Engineer: The target is the ferredoxin component of a naphthalene 1,2-dioxygenase/salicylate 5-hydroxylase system from Planctomycetaceae.

Target sequence: MNYEDVCSVEEIPPNELRAFEVNGAFVAVAHLPGPNGDAAGGTFTAMEDSCPHAGAPLSDGHLEPGGCGEDGEPDVHGATVVCPLHAWRFDCRTGKWCDAPKGKVRVETYPVKIEAGRVLVHVPD

Starting minibinder: SRILRELLRRLENERFSYRELRAILERAMREIERLGFRISRENIRAAFDAHYRRYRSTDALAQWLRDVIQGHLDYLENN

Co-folded model of the target and the binder:
């Protein structure tokens, strides 16, 4: 797998997200805060930076605590991104549209890893 | 949903004040929830007002509201 270095971990404060161009795609990278709301114990996620409703960049939105998971199970350690245009909510880990009662609608997600304080993202060819 | 389609028809064929569009939004959100969606009313209201502040046009706001309604109708027709 070919990972691209997009930023340092410090460039995205906890509970924030940023846009990057990675392998020809626009990607929203989110810093999910740890249990105390800071960077300690936090994780990073990456998804397509385009809301499937009307194409607004998800990176212009905001994060809320908690995700809806894969099968609608609450993910108390996850987060949702709220689209700035029409407030559709997507699980940061799975990309699932959380507002829907059943989910075929989702945003593409990408693998992320942290190496030597750098955020690395894999976007397939 | 006949209620959402009727709201769309009204939005396409009439002009509304901000307050009238706000009432239509509240009606639409109630129907969307009745249909099984778990929406955030607070975030939707904030986006509605942000859109109005940015464009200062009730015509733009009506289009925004049509987009909200259509997005949920599109889901229902494909699922």
């Amino acid at each position: 797998m070919n990972y691209e270095d997009v930023c340092s971990v410090e460039e995205i404060p906890p509970n924030e997200l940023r846009a990057f161009e990675v392998n020809g795609a626009f990607v929203a990278v989110a810093h999910l805060p740890g249990p105390n709301g800071d960077a300690a114990g936090g994780t990073f996620t990456a998804m397509e930076d385009s809301c499937p409703h009307a194409g607004a960049p998800l990176s212009d939105g905001h994060l809320e605590p908690g995700g809806c998971g894969e099968d609608g199970e609450p993910d108390v350690h996850g987060a949702t991104v709220v689209c700035p245009l029409h407030a559709w909510r997507f699980d940061c880990r799975t990309g699932k549209w959380c507002d829907a009662p059943k989910g075929k609608v989702r945003v593409e997600t990408y693998p992320v890893k942290i190496e030597a304080g750098r955020v690395l993202v894999h976007v397939p060819d | 949903s006949r209620i959402l389609r009727e709201l769309l028809r009204r939005l396409e064929n009439e002009r509304f004040s901000y307050r009238e569009l706000r009432a239509i939004l509240e009606r639409a959100m109630r129907e969307i929830e009745r249909l099984g969606f778990r929406i955030s009313r607070e975030n939707i209201r904030a986006a509605f007002d942000a859109h109005y502040r940015r464009y200062r046009s009730t015509d733009a706001l009506a289009q925004w509201l049509r987009d909200v309604i259509q997005g949920h109708l599109d889901y229902l027709e494909n699922n």

Analyst: All structures and binding outcomes here are computed predictions, not laboratory measurements.

Engineer: The first candidate carries F37→Y + R38→M in a binder loop. F37 rests against target W97, A100 and P101, while R38 hydrogen-bonds to the backbones of target R89 and D99.

Analyst: The predicted effect is strongly negative. The candidate has no reliable placement on the target, so its contacts can't explain the drop or separate the mutations. The starting design remains our reference.

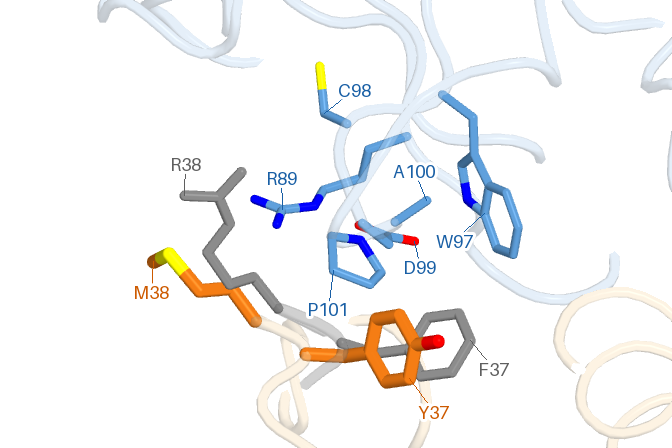
F37→Y + R38→M overlaid on the reference pose near target R89 and W97 to P101, with old side chains gray, new ones orange and target residues blue. Dashes in these pictures mark polar contacts in a single prediction; the text follows the consensus of the predictions, so the two can differ.

Engineer: What about N79→S? The binder's last residue only grazes target K104.

Analyst: The ranking is essentially unchanged, and the reference stays. Serine brushes K104 just as lightly, so this end probably contributes little.

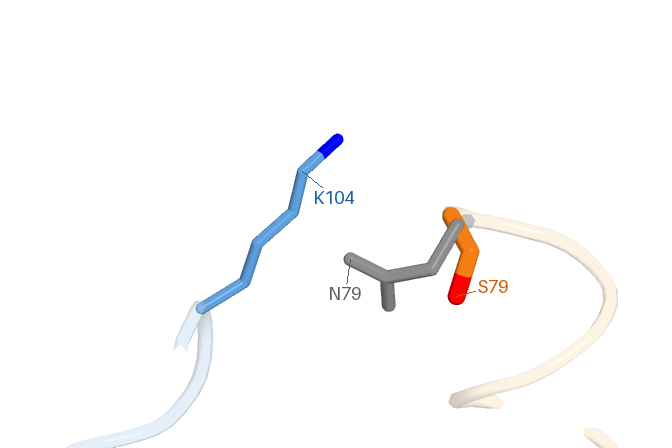
N79→S beside target K104.

Engineer: Next is S40→A + W64→F. Loop residue S40 skims target R89. W64, on binder helix 4, lies against target H86 and hydrogen-bonds to the L85 backbone.

Analyst: This ranks lower, so neither is kept. A40 settles against R89 and F64 still meets H86, but the bond to L85 disappears. Phenylalanine lacks tryptophan's ring NH donor, a plausible cause, though the mutations aren't separated.

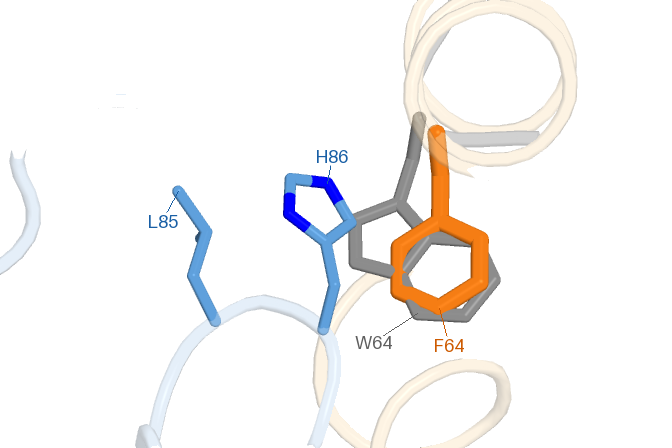
W64→F with target L85 and H86.

Engineer: And D67→E + Y75→F, both on helix 4? D67 touches target H86 and has a backbone hydrogen bond with H53. Y75 contacts target W97, A100, P101 and V105 and hydrogen-bonds to the K102 backbone.

Analyst: The modelled interaction gets stronger, and this becomes the reference. E67 keeps both contacts and adds a hydrogen bond to H86, perhaps through its longer reach. F75 gives up the K102 bond but packs against K102 and G103 as well as its earlier partners. Either mutation could supply the gain.

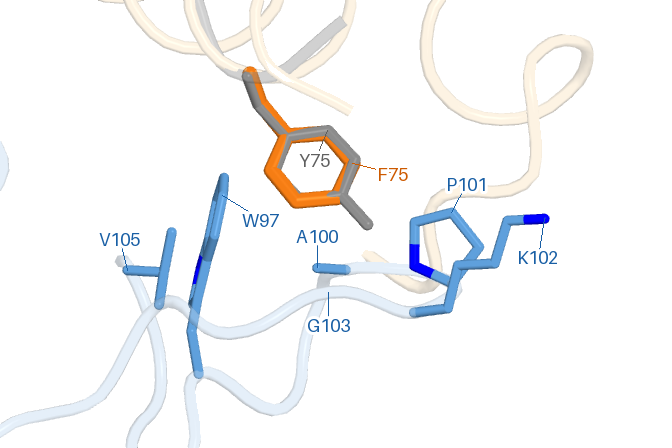
Y75→F among target W97, A100 to G103 and V105.

Engineer: How does R38→K + N43→Q fare? R38 has its bonds to target R89 and D99. N43, on binder helix 3, hydrogen-bonds to target E64 and touches V82.

Analyst: It is predicted to bind much more weakly, and we drop it. K38 preserves both bonds, while Q43 keeps its partners, packs against E64 and adds a bond to target H62. The contacts don't account for the loss, though the longer amide may fit less comfortably.

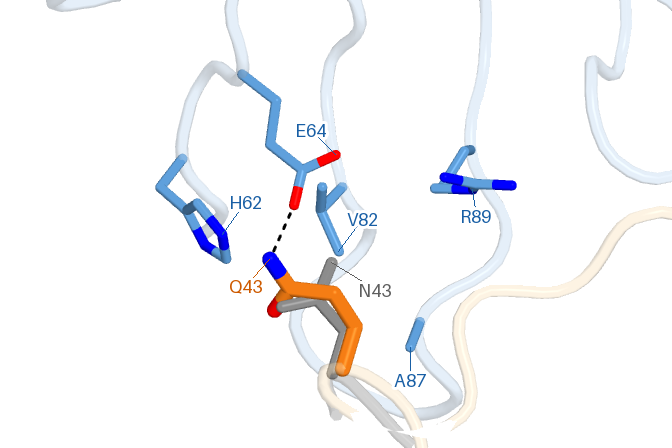
N43→Q near target H62, E64 and V82.

Engineer: Consider F37→G + N43→Y. In the reference, F37 lies against target W97, D99, A100 and P101, and N43 meets target E64 and V82.

Analyst: That ranks far lower, with no trustworthy binding arrangement, so the reference holds. Glycine removes a whole packing ring and tyrosine puts a bulky one in place of a small amide. Either might disrupt the fit.

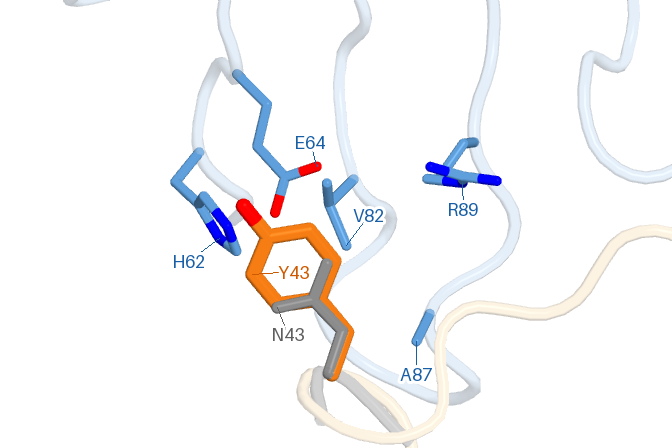
N43→Y overlaid on the reference pose near target H62, E64 and V82.

Engineer: What happens with I39→P + H72→Y? I39, in the binder loop, makes only glancing contact with target R89 and D99. H72, on helix 4, leans on target W97.

Analyst: The predicted effect is positive, and both mutations carry forward. Each position keeps the same partners, while binder F75 loses contact with target P101. The contacts leave the gain unexplained. Proline might stiffen the loop, or tyrosine might offer W97 a broader aromatic face.

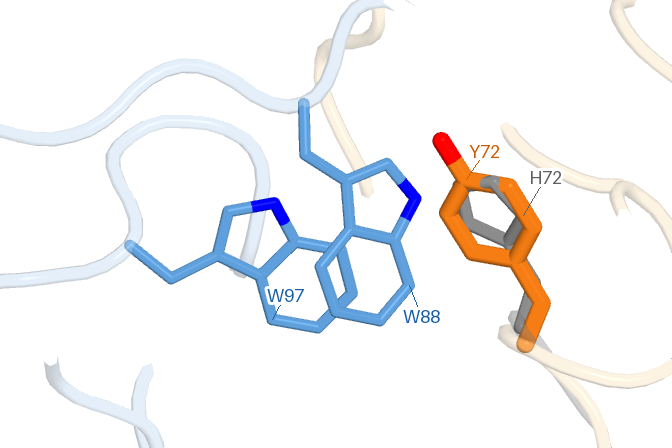
H72→Y beside target W88 and W97.

Engineer: Now S40→D + A47→Y. S40 sits against target R89 in this reference, and A47, on helix 3, is just within reach of target P84 and L85.

Analyst: The modelled interaction gets much weaker, so both are discarded. D40 forms a salt bridge with R89 but comes close to the like-charged target E64. Y47 packs along target P84 to A87 and bonds to the C83 backbone. Meanwhile, binder N43 loses target V82, and binder F75 loses target G103. Repulsion or crowding may outweigh the added contacts.

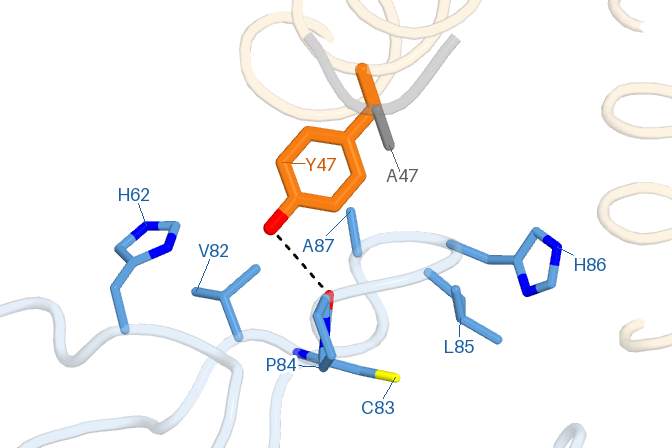
A47→Y with target H62 and V82 to A87.

Engineer: What does P39→L do by itself? The proline only brushes target R89 and D99.

Analyst: It ranks about level, and P39 stays. Leucine grazes R89 alone, and binder Y72 picks up target W88. Proline's rigidity therefore seems unnecessary, which hints that tyrosine mattered more in their joint gain.

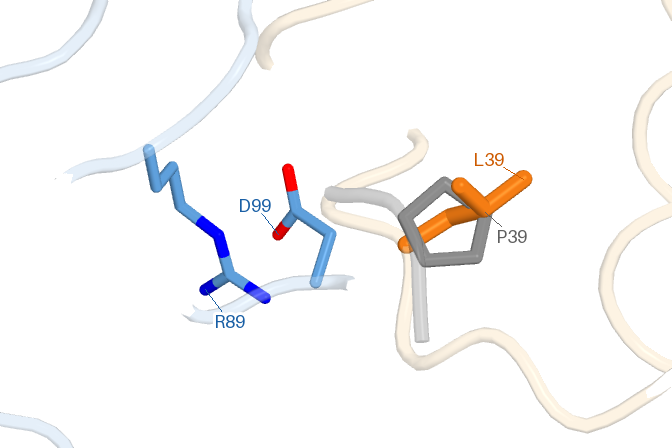
P39→L near target R89 and D99.

Engineer: And V68→F? This helix 4 valine is in contact with target H86.

Analyst: That candidate is predicted to bind more tightly and becomes the reference. F68 still meets H86. Binder W64 gains a backbone hydrogen bond with H86 and binder Y72 reaches target W88, although binder E67 loses its bond to H86. This gain belongs to one mutation. The larger ring probably fills the space beside the histidine better and helps seat the helix.

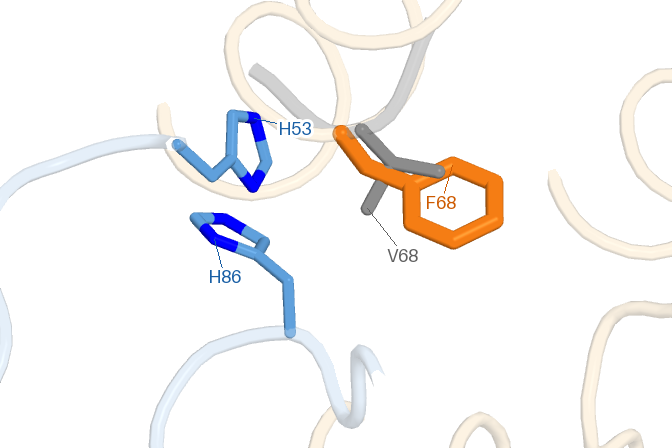
V68→F beside target H53 and H86.

Engineer: Next comes F37→I + P39→R. F37 covers target W97, D99, A100 and P101, with P39 at the fringe of target R89 and D99.

Analyst: The ranking falls sharply, and we keep neither. I37 retains only D99, and R39 finds no lasting partner. Binder R38 and S40 lose their hold on target R89, and binder F75 loses target V105, though the bond from binder E67 to target H86 returns. A branched side chain probably can't cover the ring's surface, but arginine may also unsettle the loop.

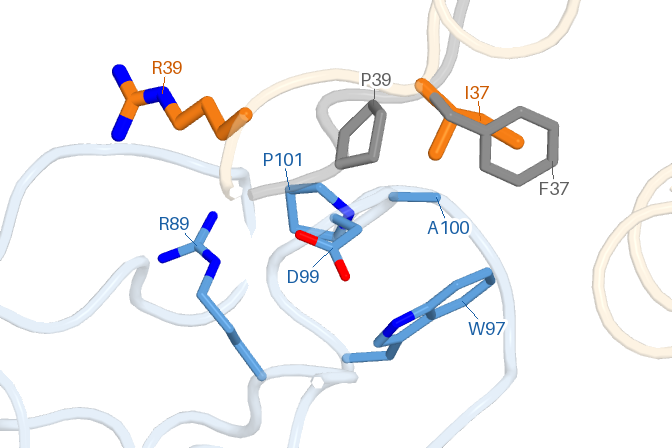
F37→I + P39→R near target R89, W97 and D99 to P101.

Engineer: What about R38→K + E67→V? R38 bonds to target R89 and D99. E67 touches target H86 and has the backbone bond with H53.

Analyst: The predicted effect is neutral, leaving the reference as it is. All those contacts survive, and V67 also packs against H53. Bonds made through the binder's backbone can outlast a side-chain swap, which may explain the tolerance. It also casts suspicion on Q43 in the earlier pairing with K38.

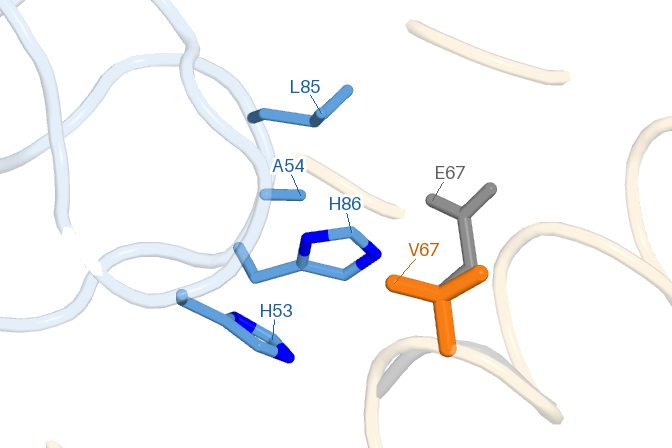
E67→V with target H53, A54, L85 and H86.

Engineer: Take F75→I alone. The ring currently meets target W97, A100, G103 and V105.

Analyst: The modelled interaction is about as strong as before, and F75 stays. I75 keeps only W97. Binder R38 gains packing against target D99 and P101, while binder F37 loses P101. Hydrophobic contact with W97 may be enough here, or the loop may compensate.

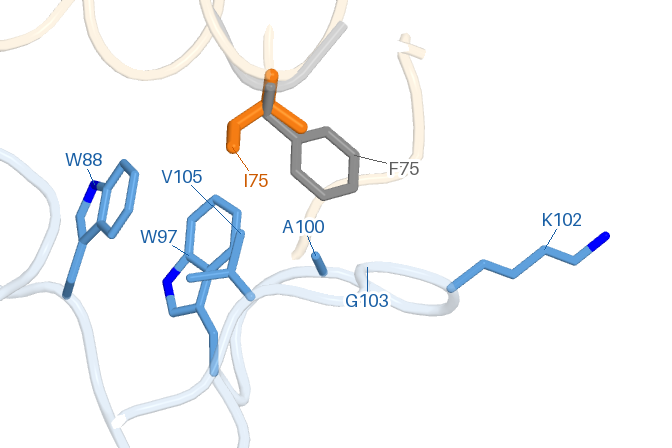
F75→I near target W97, A100, G103 and V105.

Engineer: How about F37→Y + W64→F? F37 lies on target W97 and D99 to P101. W64 now packs against and hydrogen-bonds with both target L85 and H86.

Analyst: Predicted binding is far weaker, so the reference is unchanged. Y37 loses P101, and F64 keeps only its packing on H86. Binder F75 trades target A100 for W88, and new contacts from binder R38 and E67 don't make up the difference. Both mutations appeared in earlier lower-ranking pairs, so both are suspect, but neither is isolated.

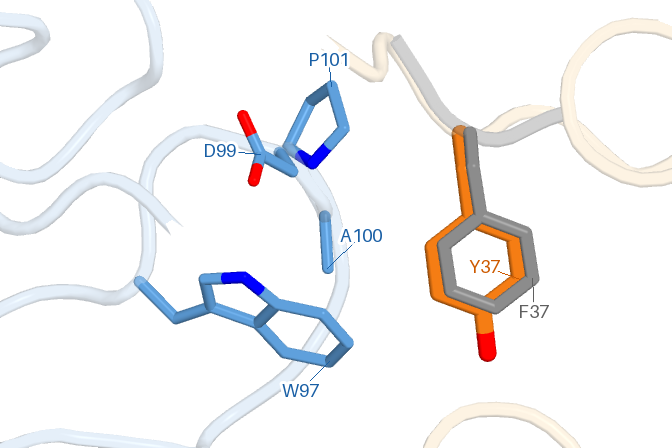
F37→Y against target W97, D99, A100 and P101.

Engineer: Then P39→I + F75→Y, which restores two starting residues. P39 skims target R89 and D99, and F75 contacts target W97, A100, G103 and V105.

Analyst: There is no real change in rank, and we retain the reference. I39 remains peripheral. Y75 regains P101 and the K102 backbone bond while losing G103, and binder N79 settles against target K104. The two rings seem interchangeable, so removing this hydroxyl may have added little earlier.

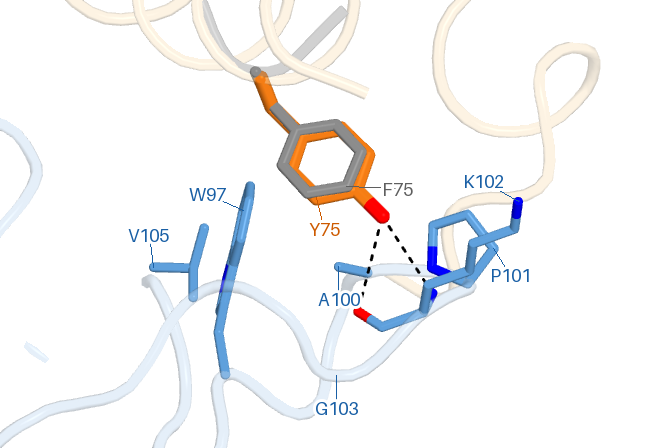
F75→Y among target W97, A100 to G103 and V105.

Engineer: What is the outcome for P39→E + Y72→F? P39 has its faint contacts with target R89 and D99, and Y72 sits against target W88 and W97.

Analyst: A large negative effect is predicted, and the pair is set aside. Both positions keep their partners, and binder E67 regains its bond to target H86, so the contacts offer no explanation. Glutamate near the acidic D99 could be unfavorable, or the tyrosine hydroxyl could matter in a way these contacts miss.

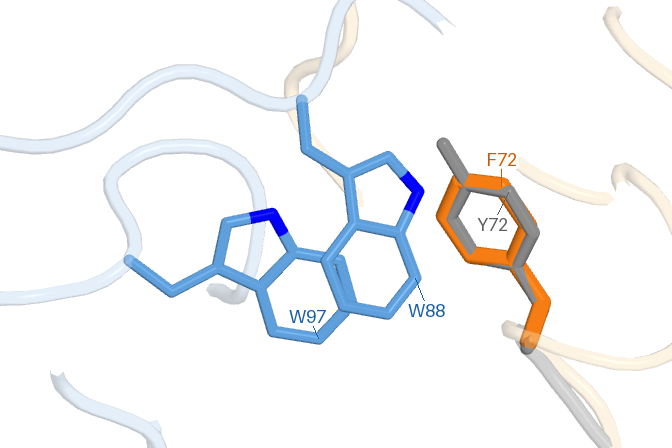
Y72→F beside target W88 and W97.

Engineer: Now N43→K + E67→K. N43 bonds to target E64 and touches V82, while E67 meets target H53 and H86.

Analyst: This candidate ranks lower and isn't adopted. K43 makes a salt bridge with E64, bonds to target H62 and packs against both, along with V82. K67 keeps its backbone bond and packs against target H53, A54 and H86. Those additions don't explain a decline. Position 43 may prefer a short side chain, or positive charge may suit the histidines poorly.

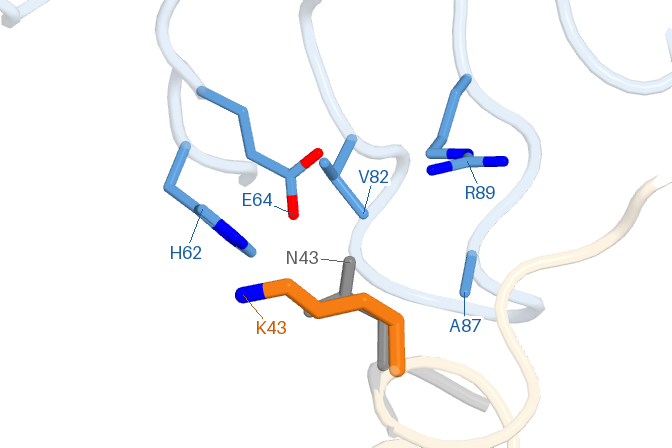
N43→K near target H62, E64 and V82.

Engineer: And A47→P + E67→I? A47 lightly touches target P84 and L85. E67 has its backbone bond with target H53 and rests on H86.

Analyst: The modelled interaction weakens, so the reference stands. P47 packs against L85, and I67 makes the same contacts as the tolerated valine. That makes proline the likelier cause, since it lacks a backbone NH and can distort helix 3, though the pair doesn't prove it.

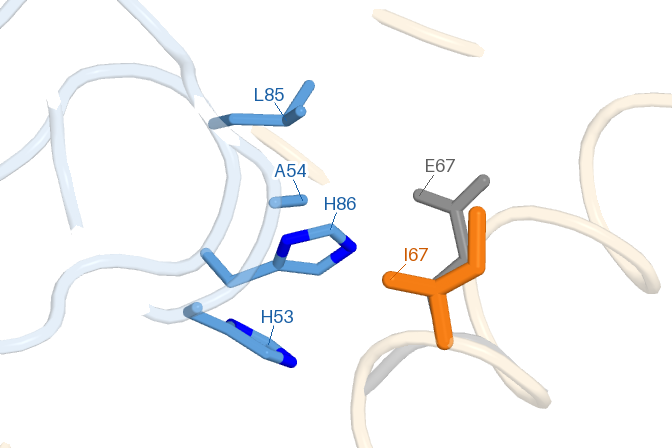
E67→I with target H53, A54, L85 and H86.

Engineer: Which design comes out best overall?

Analyst: The reference carrying I39→P + D67→E + V68→F + H72→Y + Y75→F. It ranks far higher than the start, and its interface is predicted with confidence.

Final sequence: SRILRELLRRLENERFSYRELRAILERAMREIERLGFRPSRENIRAAFDAHYRRYRSTDALAQWLREFIQGYLDFLENN

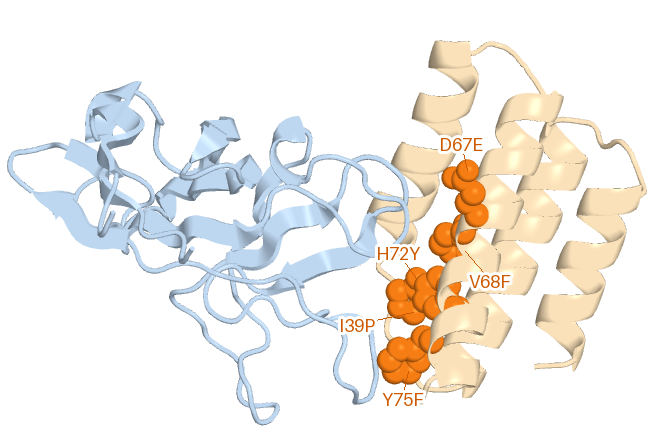
The whole final complex, with the target pale blue, the binder pale orange and side chains that differ from the start as orange spheres.

Engineer: So what does this target want from a binder?

Analyst: The predictions favor aromatic packing in two areas. Around target L85 and H86, they favor binder W64, with its hydrogen-bonding ring, and F68, the only isolated improvement. Around target W88 and W97 to V105, they favor binder F37 and Y72, with phenylalanine, tyrosine or isoleucine at 75.

Binder positions 38 and 67 supply backbone bonds and appear more permissive: arginine or lysine at 38, glutamate or valine at 67. The predictions also favor a short amide at 43 facing target E64, small S40 and A47, and a nonpolar residue at 39.

They disfavor replacing F37 or W64, lengthening N43, putting charge at 39 or 40, and placing tyrosine or proline at 47, although all these cautions come from paired mutations. Extra contacts, even salt bridges, are no guarantee of tighter predicted binding.